# Mutating the binding loops of a nanobody against GPP34

The starting design is a nanobody of 120 residues, for which the model finds no reliable placement on its target, Golgi phosphoprotein 3 (GPP34) from Streptosporangiaceae. All structures and binding effects described here are computed, not measured in a laboratory.

Target, possibly a single domain: MHDNSTGRIRLHARLAGLGLAAAILGELMLTGRTTVGLAAGQIRLVVLDTTPPEDALVRTALGHIIAEPSHRFHTWLQFFARTALADVAARMTAEGLLRPPGGRLSRRQAPADVNVAAWPGGRVNLAIQRGERLNVQDSVLLGLLVATGGNRLVLWEQSPKYFADSIAALPAPLRELIAQTEAAVGDSIISRR

Starting nanobody: EVQLVESGGGLVQPGGSLRLSCAASGFTISTYDMAWFRQAPGKEREFVAESFWTGVTKYGASVVGRFTMSRDDSKNTVYLQMNSLRAEDTAVYYCAASNGVTVREAADYWGQGTLVTVSS

Co-folded model of the target and the binder:
Amino acid sequence: MHDNSTGRIRLHARLAGLGLAAAILGELMLTGRTTVGLAAGQIRLVVLDTTPPEDALVRTALGHIIAEPSHRFHTWLQFFARTALADVAARMTAEGLLRPPGGRLSRRQAPADVNVAAWPGGRVNLAIQRGERLNVQDSVLLGLLVATGGNRLVLWEQSPKYFADSIAALPAPLRELIAQTEAAVGDSIISRR
Amino acid sequence: EVQLVESGGGLVQPGGSLRLSCAASGFTISTYDMAWFRQAPGKEREFVAESFWTGVTKYGASVVGRFTMSRDDSKNTVYLQMNSLRAEDTAVYYCAASNGVTVREAADYWGQGTLVTVSS
Repeated sequence: MHDNSTGRIRLHARLAGLGLAAAILGELMLTGRTTVGLAAGQIRLVVLDTTPPEDALVRTALGHIIAEPSHRFHTWLQFFARTALADVAARMTAEGLLRPPGGRLSRRQAPADVNVAAWPGGRVNLAIQRGERLNVQDSVLLGLLVATGGNRLVLWEQSPKYFADSIAALPAPLRELIAQTEAAVGDSIISRR
Repeated sequence: EVQLVESGGGLVQPGGSLRLSCAASGFTISTYDMAWFRQAPGKEREFVAESFWTGVTKYGASVVGRFTMSRDDSKNTVYLQMNSLRAEDTAVYYCAASNGVTVREAADYWGQGTLVTVSS
């Protein structure tokens, strides 16, 4: 059965998972644990610092990268995307930021609820409204929201120039993160059929 | 126009110290990976130090513990403090910057270099 709403829900969950996985990888870059490198024409994550991060999800991601450092960036993004939505939703439910999933027939949080709760919508929306410059962290999070379409759920205004200017001001590893996320989103849309 | 201008090189005795500066213009160093390299006569260019835009620093094995790299974003300048200098530290020292993947692989900008001579 090709229920458009069921297919739309699975695609939104996939895109939300990609955005959250990319945010975890972005945190590793922001805290100096990894950067982006080029080896044999392939974009890869390079470990700079093995000090465990405080965040358990980020710490687990770093552990995987340390153990198998030769994978392409795209491979890591897809790997973490498989579980990122569920893992973030479970943590936020345990912290009281989301209500538990409804009933035993609904084993997953709605992607919209997780996106609203997981992203810094309030401060980003106020900055856009006031024409204020975002810091590096919020700029990369904005870029990931835009790359995955989550901006339509989280942001009051759609301001393409503001988005583009914020992304262009980022350090190159974070711009590459956003570009890789956009490519992965494109792949997911094509495979939706 | 982008420029990196090194300064502070000179003649120093073994065991001495020097501080190199690299002033950047045409871009803001705060979002760049910055690095120092050196090249002695007849040798390949050698990695000395790098400072990632996050503030993480890395050093070449031959200089770790003796050299310290730092940034001053307000002056758009990076520094290399060189202590306990040895004759083998004699080289032209180059500043480099990358807005790409890594400065060690493919620097976008290079300075013209400053000569450091360590001689007794």

Residues are numbered sequentially along each chain, not by an antibody scheme. Each trial mutates the best design so far, called the parent.

## 1. Position 105

The nanobody receives arginine in place of Glu105, a CDR3 residue with no assignable contacts. Predicted binding is weaker, and the parent stays. The variant also lacks a dependable placement, so contacts cannot explain the cost of reversing the charge.

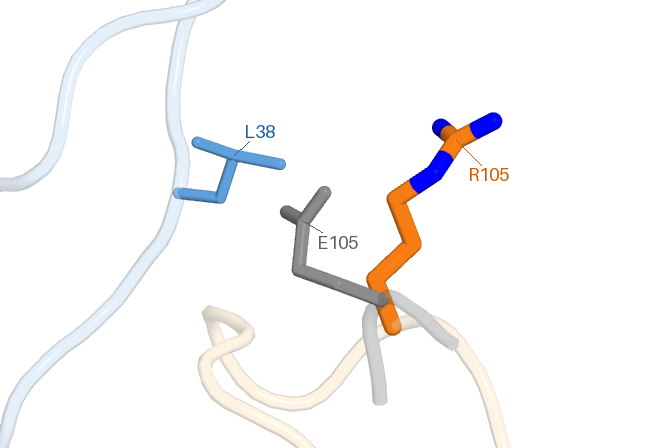
Arginine in place of Glu105 near target Leu38, with the old side chain gray, the new one orange and the target blue. Throughout, dashed lines are the polar contacts of just the one model drawn; the text counts only contacts that most of the models share.

## 2. Positions 31 and 101

Asparagine goes in place of Thr31 in CDR1, and isoleucine in place of Val101 in CDR3; neither original has known partners. Predicted binding is essentially unchanged. Both mutations are conservative, leave the placement unresolved and are dropped.

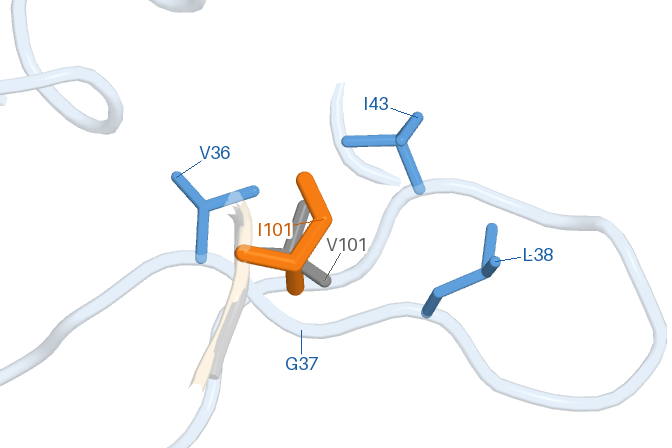
Isoleucine in place of Val101, with target Val36, Gly37, Leu38 and Ile43.

## 3. Positions 52 and 99

This trial puts leucine in place of Phe52 in CDR2 and methionine in place of Asn99 in CDR3, both without established contacts. The variant is less likely to bind, by the model, and is discarded. No trustworthy interface emerges to show why.

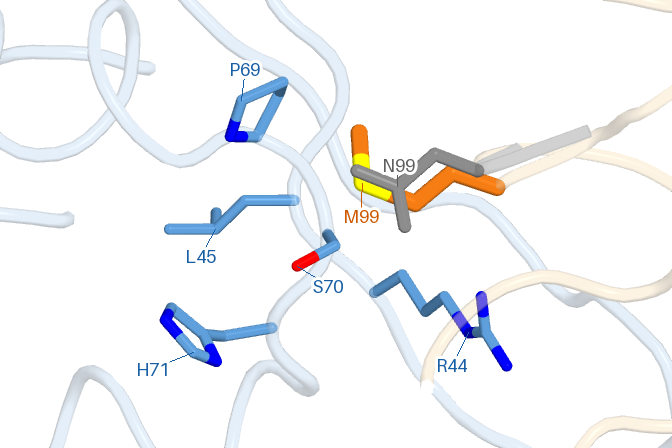
Methionine in place of Asn99 near target Arg44, Leu45 and His71, with the old binder laid onto the new pose.

## 4. Positions 52 and 99

The same residues change again, with tyrosine in place of Phe52 and glutamine in place of Asn99. Predicted binding weakens, so the parent is retained. Although both mutations preserve much of the original chemistry, the placement remains uncertain and the loss unexplained.

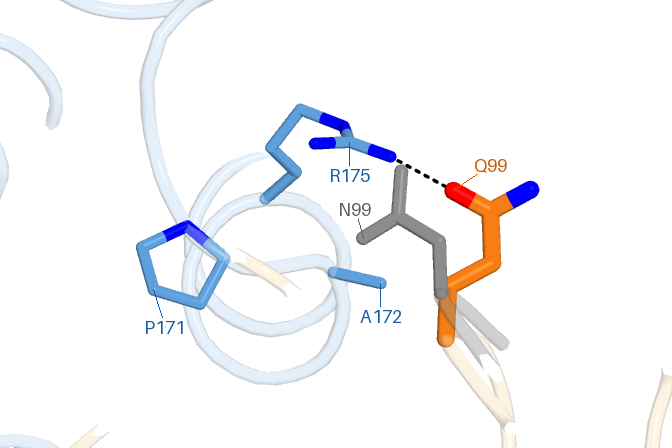
Glutamine in place of Asn99, with target Pro171, Ala172 and Arg175.

## 5. Positions 54 and 106

The nanobody takes asparagine in place of Thr54 in CDR2 and arginine in place of Ala106 in CDR3, neither of which has defined partners. It is far more likely to bind, by the model, and becomes the parent.

A definite interface now appears. Asn54 hydrogen bonds to the backbone of target Met29 and Thr34, while Arg106 makes no consistent contact. The amide plausibly anchors CDR2, but this trial cannot separate the two mutations.

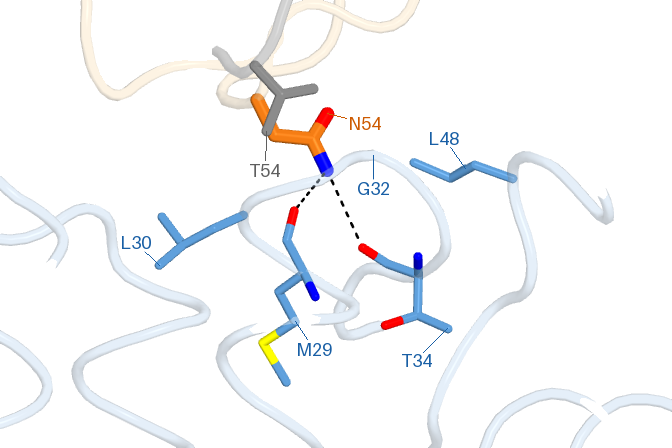
Asparagine in place of Thr54, with target Met29, Gly32 and Thr34.

## 6. Positions 31 and 52

Glutamine stands in place of Thr31, which rests against target Pro171, and isoleucine in place of Phe52, which lies against target Thr35 and Leu48. Predicted binding holds level, and neither mutation is kept.

Gln31 retains Pro171 and adds a hydrogen bond to the backbone of target Ala169; Ile52 retains only Leu48. In CDR3, Thr102 gains a backbone hydrogen bond with target Val36, and Glu105 meets target Gly37. The gains and the loss may cancel, or each may matter little.

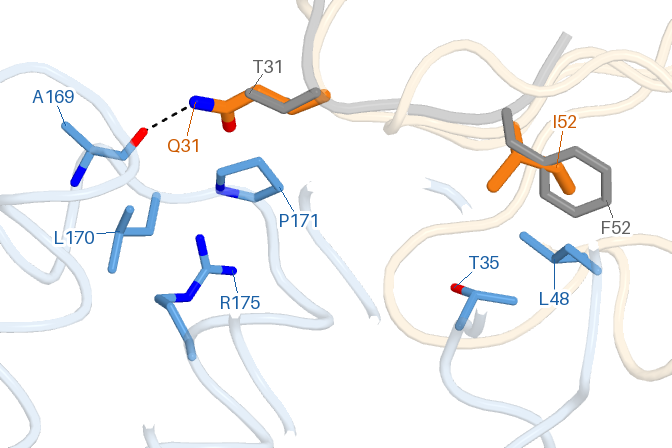
Glutamine in place of Thr31 and isoleucine in place of Phe52, with target Thr35, Leu48, Ala169 and Pro171.

## 7. Positions 33 and 100

The mutations are asparagine in place of Asp33, a CDR1 residue with no regular target contact, and leucine in place of Gly100, a CDR3 residue that only grazes target Val36, Ala172 and Pro173. Predicted binding is much stronger, and both are carried forward.

Leu100 nestles against target Val36, Ala172 and Glu176, apparently filling space between a strand and a helix. Nanobody Glu105 gains contact with target Gly37 and Leu38, while Lys58 stops leaning on target Leu48. Asn33 remains unengaged, though removing a charge there could also contribute.

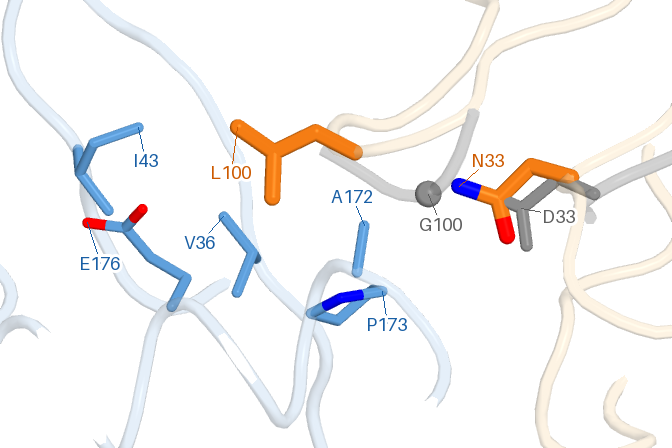
Leucine in place of Gly100 and asparagine in place of Asp33, with target Val36, Ala172 and Glu176.

## 8. Position 54

Here the sole mutation is aspartate in place of Asn54, which hydrogen bonds to the backbone of target Met29 and Thr34. The variant is far less likely to bind, by the model, and is set aside.

Its placement becomes unreliable. Aspartate matches asparagine in size but carries a negative charge and cannot normally donate a hydrogen bond, suggesting that the site needs a donor for its backbone carbonyls.

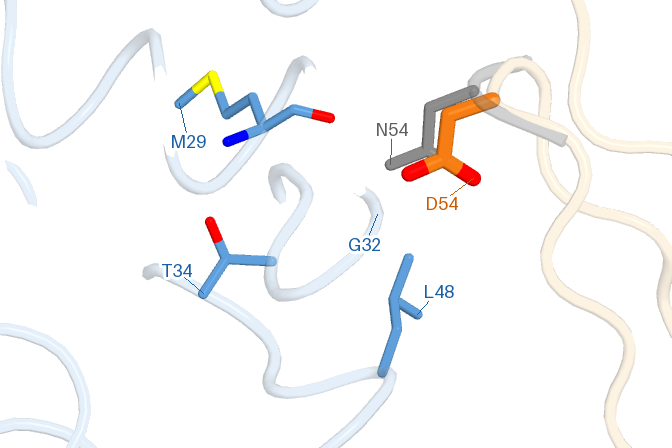
Aspartate in place of Asn54, with target Met29, Gly32 and Thr34.

## 9. Positions 54 and 58

Threonine goes in place of Asn54, with its two backbone partners, and arginine in place of Lys58, a CDR2 residue hydrogen bonded to the backbone of target Leu48. Predicted binding is weaker, and the parent stands.

Thr54 merely rests against target Gly32, and nanobody Phe52 loses target Thr35. Arg58 lies against target Leu48 and bonds to its backbone and that of Val47. These additions probably fail to replace the amide's bonds, although neither mutation is isolated.

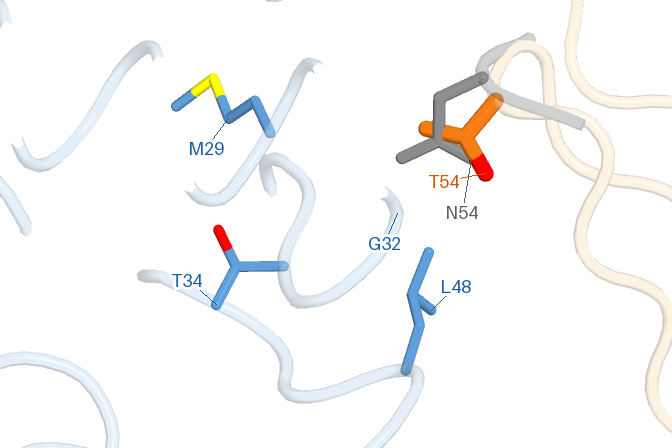
Threonine in place of Asn54, with target Met29, Gly32 and Thr34.

## 10. Position 52

Isoleucine in place of Phe52 is now tested alone, at the contact with target Thr35 and Leu48. The variant is about as likely to bind, by the model, and is not adopted. Ile52 keeps only Leu48, which nanobody Lys58 now also leans on. The aromatic ring seems dispensable here.

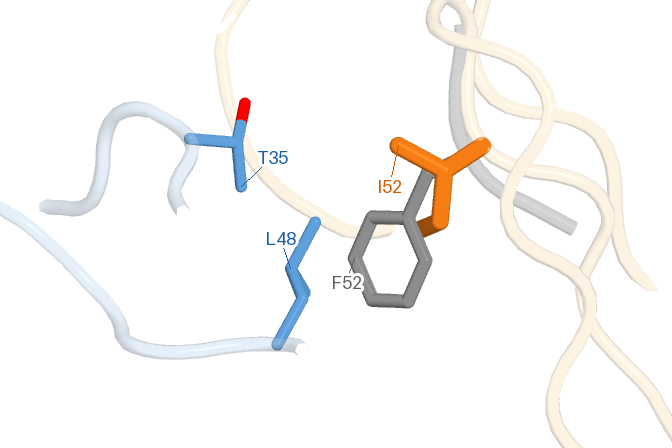
Isoleucine in place of Phe52, with target Thr35 and Leu48.

## 11. Position 53

This trial puts valine in place of Trp53, a CDR2 residue that touches target Met29, Pro171, Pro173 and Leu174 and hydrogen bonds to target Thr35. Predicted binding is much weaker, leaving the parent unchanged.

The model can no longer position the nanobody with confidence. Valine presumably cannot span this hydrophobic patch, and it lacks the indole's hydrogen bond donor.

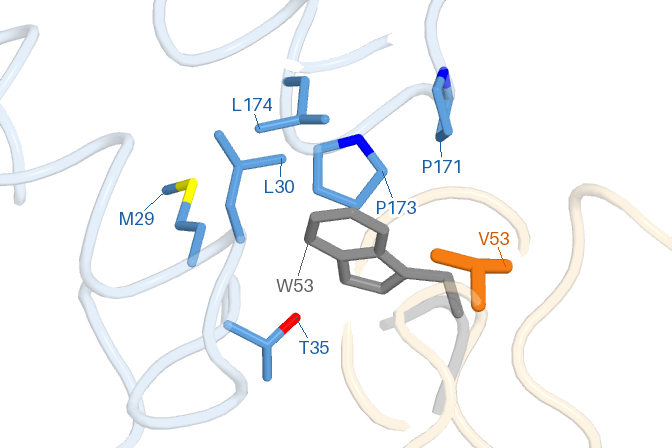
Valine in place of Trp53, with target Met29, Thr35, Pro171, Pro173 and Leu174.

## 12. Position 101

The nanobody receives tryptophan in place of Val101, which sits against target Gly37 and Leu38. Predicted binding scarcely moves, so valine stays. Trp101 additionally reaches target Val36 and Ile43, and nanobody Leu100 gains target Pro173. The site appears to accommodate bulk without rewarding it.

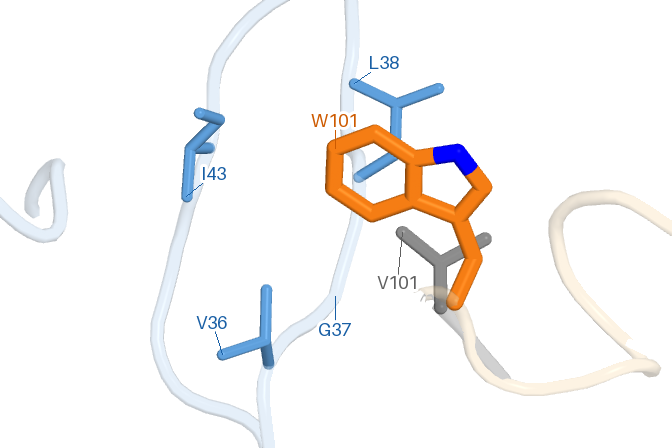
Tryptophan in place of Val101, with target Val36, Gly37, Leu38 and Ile43.

## 13. Positions 54 and 100

Threonine goes in place of Asn54, bonded to the target backbone, and glycine in place of Leu100, which contacts target Val36, Ala172 and Glu176. The variant is much less likely to bind, by the model, and is rejected.

No dependable interface survives, probably because two loops lose their grip together. Asn33 and Arg106 are still present, so they appear insufficient on their own.

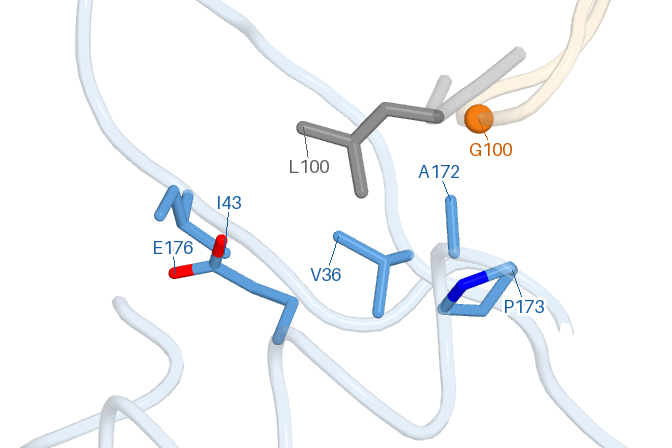
Glycine in place of Leu100, with target Val36, Ala172 and Glu176.

## 14. Positions 56 and 101

The mutations are threonine in place of Val56, which touches target Gly32 and Leu48 from CDR2, and alanine in place of Val101, beside target Gly37 and Leu38. Predicted binding is about the same, and the parent is kept.

Thr56 retains Leu48 and hydrogen bonds to the backbone of Gly32, which nanobody Asn54 now touches. Ala101 only brushes target Val36 and Leu38. Both positions seem tolerant, unless their effects offset each other.

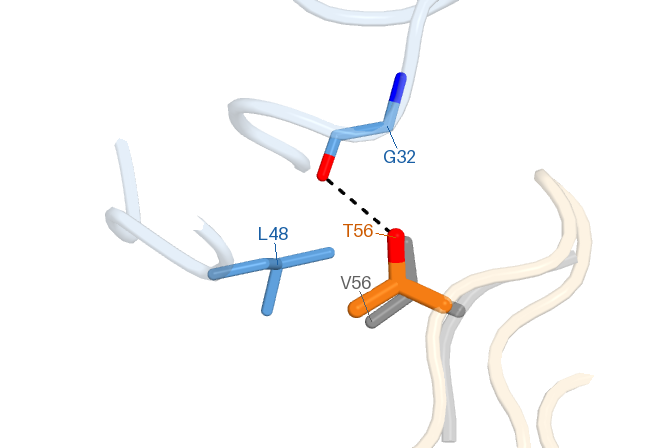
Threonine in place of Val56, with target Gly32 and Leu48.

## 15. Positions 54 and 105

Tyrosine goes in place of Asn54, partner to target Met29 and Thr34, and tryptophan in place of Glu105. This glutamate touches target Gly37 and Leu38, hydrogen bonds to the Leu38 backbone and forms a salt bridge with target Arg44. Predicted binding is far weaker, and both mutations are dropped.

The placement is lost. Either large ring could disrupt a polar anchor, and their shares of the loss are unknown.

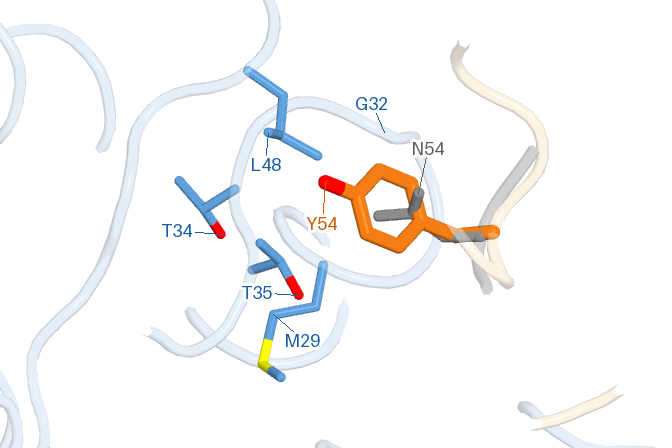
Tyrosine in place of Asn54 near target Met29 and Thr34, with the variant laid onto the parent's pose.

## 16. Positions 31 and 100

The nanobody takes isoleucine in place of Thr31, against target Pro171, and phenylalanine in place of Leu100, against target Val36, Ala172 and Glu176. It is less likely to bind, by the model, so the parent remains.

Ile31 keeps Pro171, and Phe100 adds target Ile43 and Pro173 to leucine's contacts. Nanobody Lys58 leans on target Leu48 again, but Glu105 no longer rests against target Leu38. The ring may displace CDR3, though Ile31 could also be responsible.

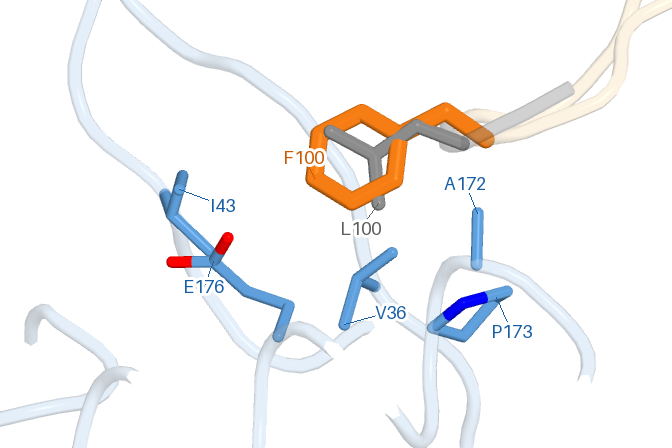
Phenylalanine in place of Leu100, with target Val36, Ile43, Ala172, Pro173 and Glu176.

## 17. Positions 54 and 105

This trial pairs phenylalanine in place of Asn54, bonded to the target backbone, with tryptophan in place of Glu105, bridged to target Arg44. Predicted binding is much weaker, and neither is retained.

Again the model cannot settle on an interface. Removing tyrosine's hydroxyl rescues nothing, as expected if bulk or lost polar bonds at either site are the problem.

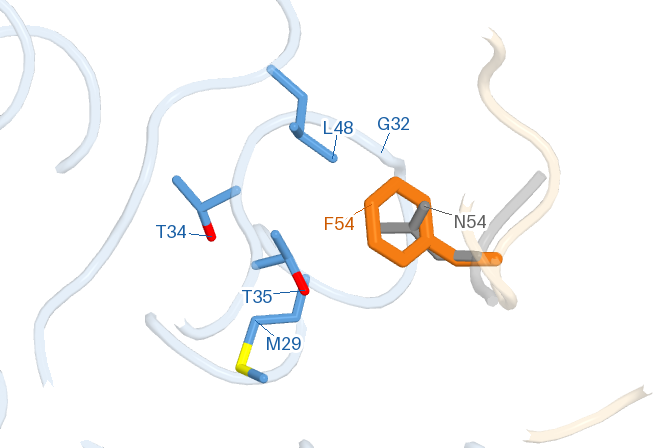
Phenylalanine in place of Asn54 near target Met29 and Thr34, with the variant laid onto the parent's pose.

## 18. Position 105

The mutation is aspartate in place of Glu105, which engages target Gly37, Leu38 and Arg44. Predicted binding is stronger, and the mutation is kept.

Asp105 preserves those contacts, including the backbone hydrogen bond and salt bridge. Nanobody Val101 now touches target Val36, Thr102 bonds to it backbone to backbone, and Arg106 meets target Leu38. The shorter acid probably draws CDR3 closer to the target strand.

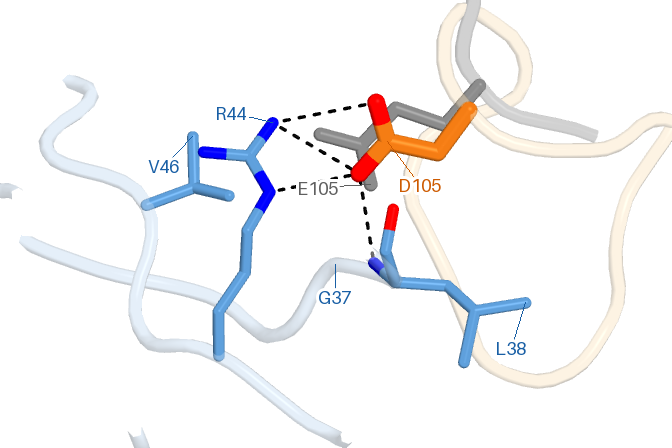
Aspartate in place of Glu105, with target Gly37, Leu38, Arg44 and Val46.

## What the target favors

The best design comes from trial 18 and carries Asn33, Asn54, Leu100, Asp105 and Arg106. Its modelled interface is well defined, and its predicted binding is far stronger than the starting design's.

Final nanobody: EVQLVESGGGLVQPGGSLRLSCAASGFTISTYNMAWFRQAPGKEREFVAESFWNGVTKYGASVVGRFTMSRDDSKNTVYLQMNSLRAEDTAVYYCAASNLVTVRDRADYWGQGTLVTVSS

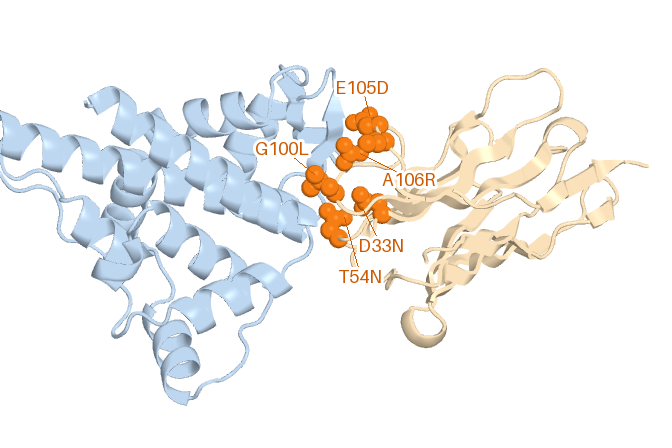
The final complex, with the target pale blue, the nanobody pale orange and its mutated side chains as orange spheres.

In CDR2, the predictions favor tryptophan at position 53, covering the hydrophobic patch around target Met29 and Pro173, and asparagine at 54, bonding to the backbone of target Met29 and Thr34. In CDR3, they favor leucine at 100, between target Val36 and Ala172, and a short acid at 105, facing target Arg44. Nanobody positions 31, 52, 56 and 101 tolerate some variation, while the separate contributions of Asn33 and Arg106 remain unknown.

The predictions argue against shrinking Trp53, replacing Asn54 with an acid or putting arginine at 105. Paired mutations also caution against threonine at 54, aromatic rings at 54 and 105, and glycine or phenylalanine at 100. Extra contacts alone do not ensure stronger predicted binding; this surface appears to reward side chains of the right length and polarity.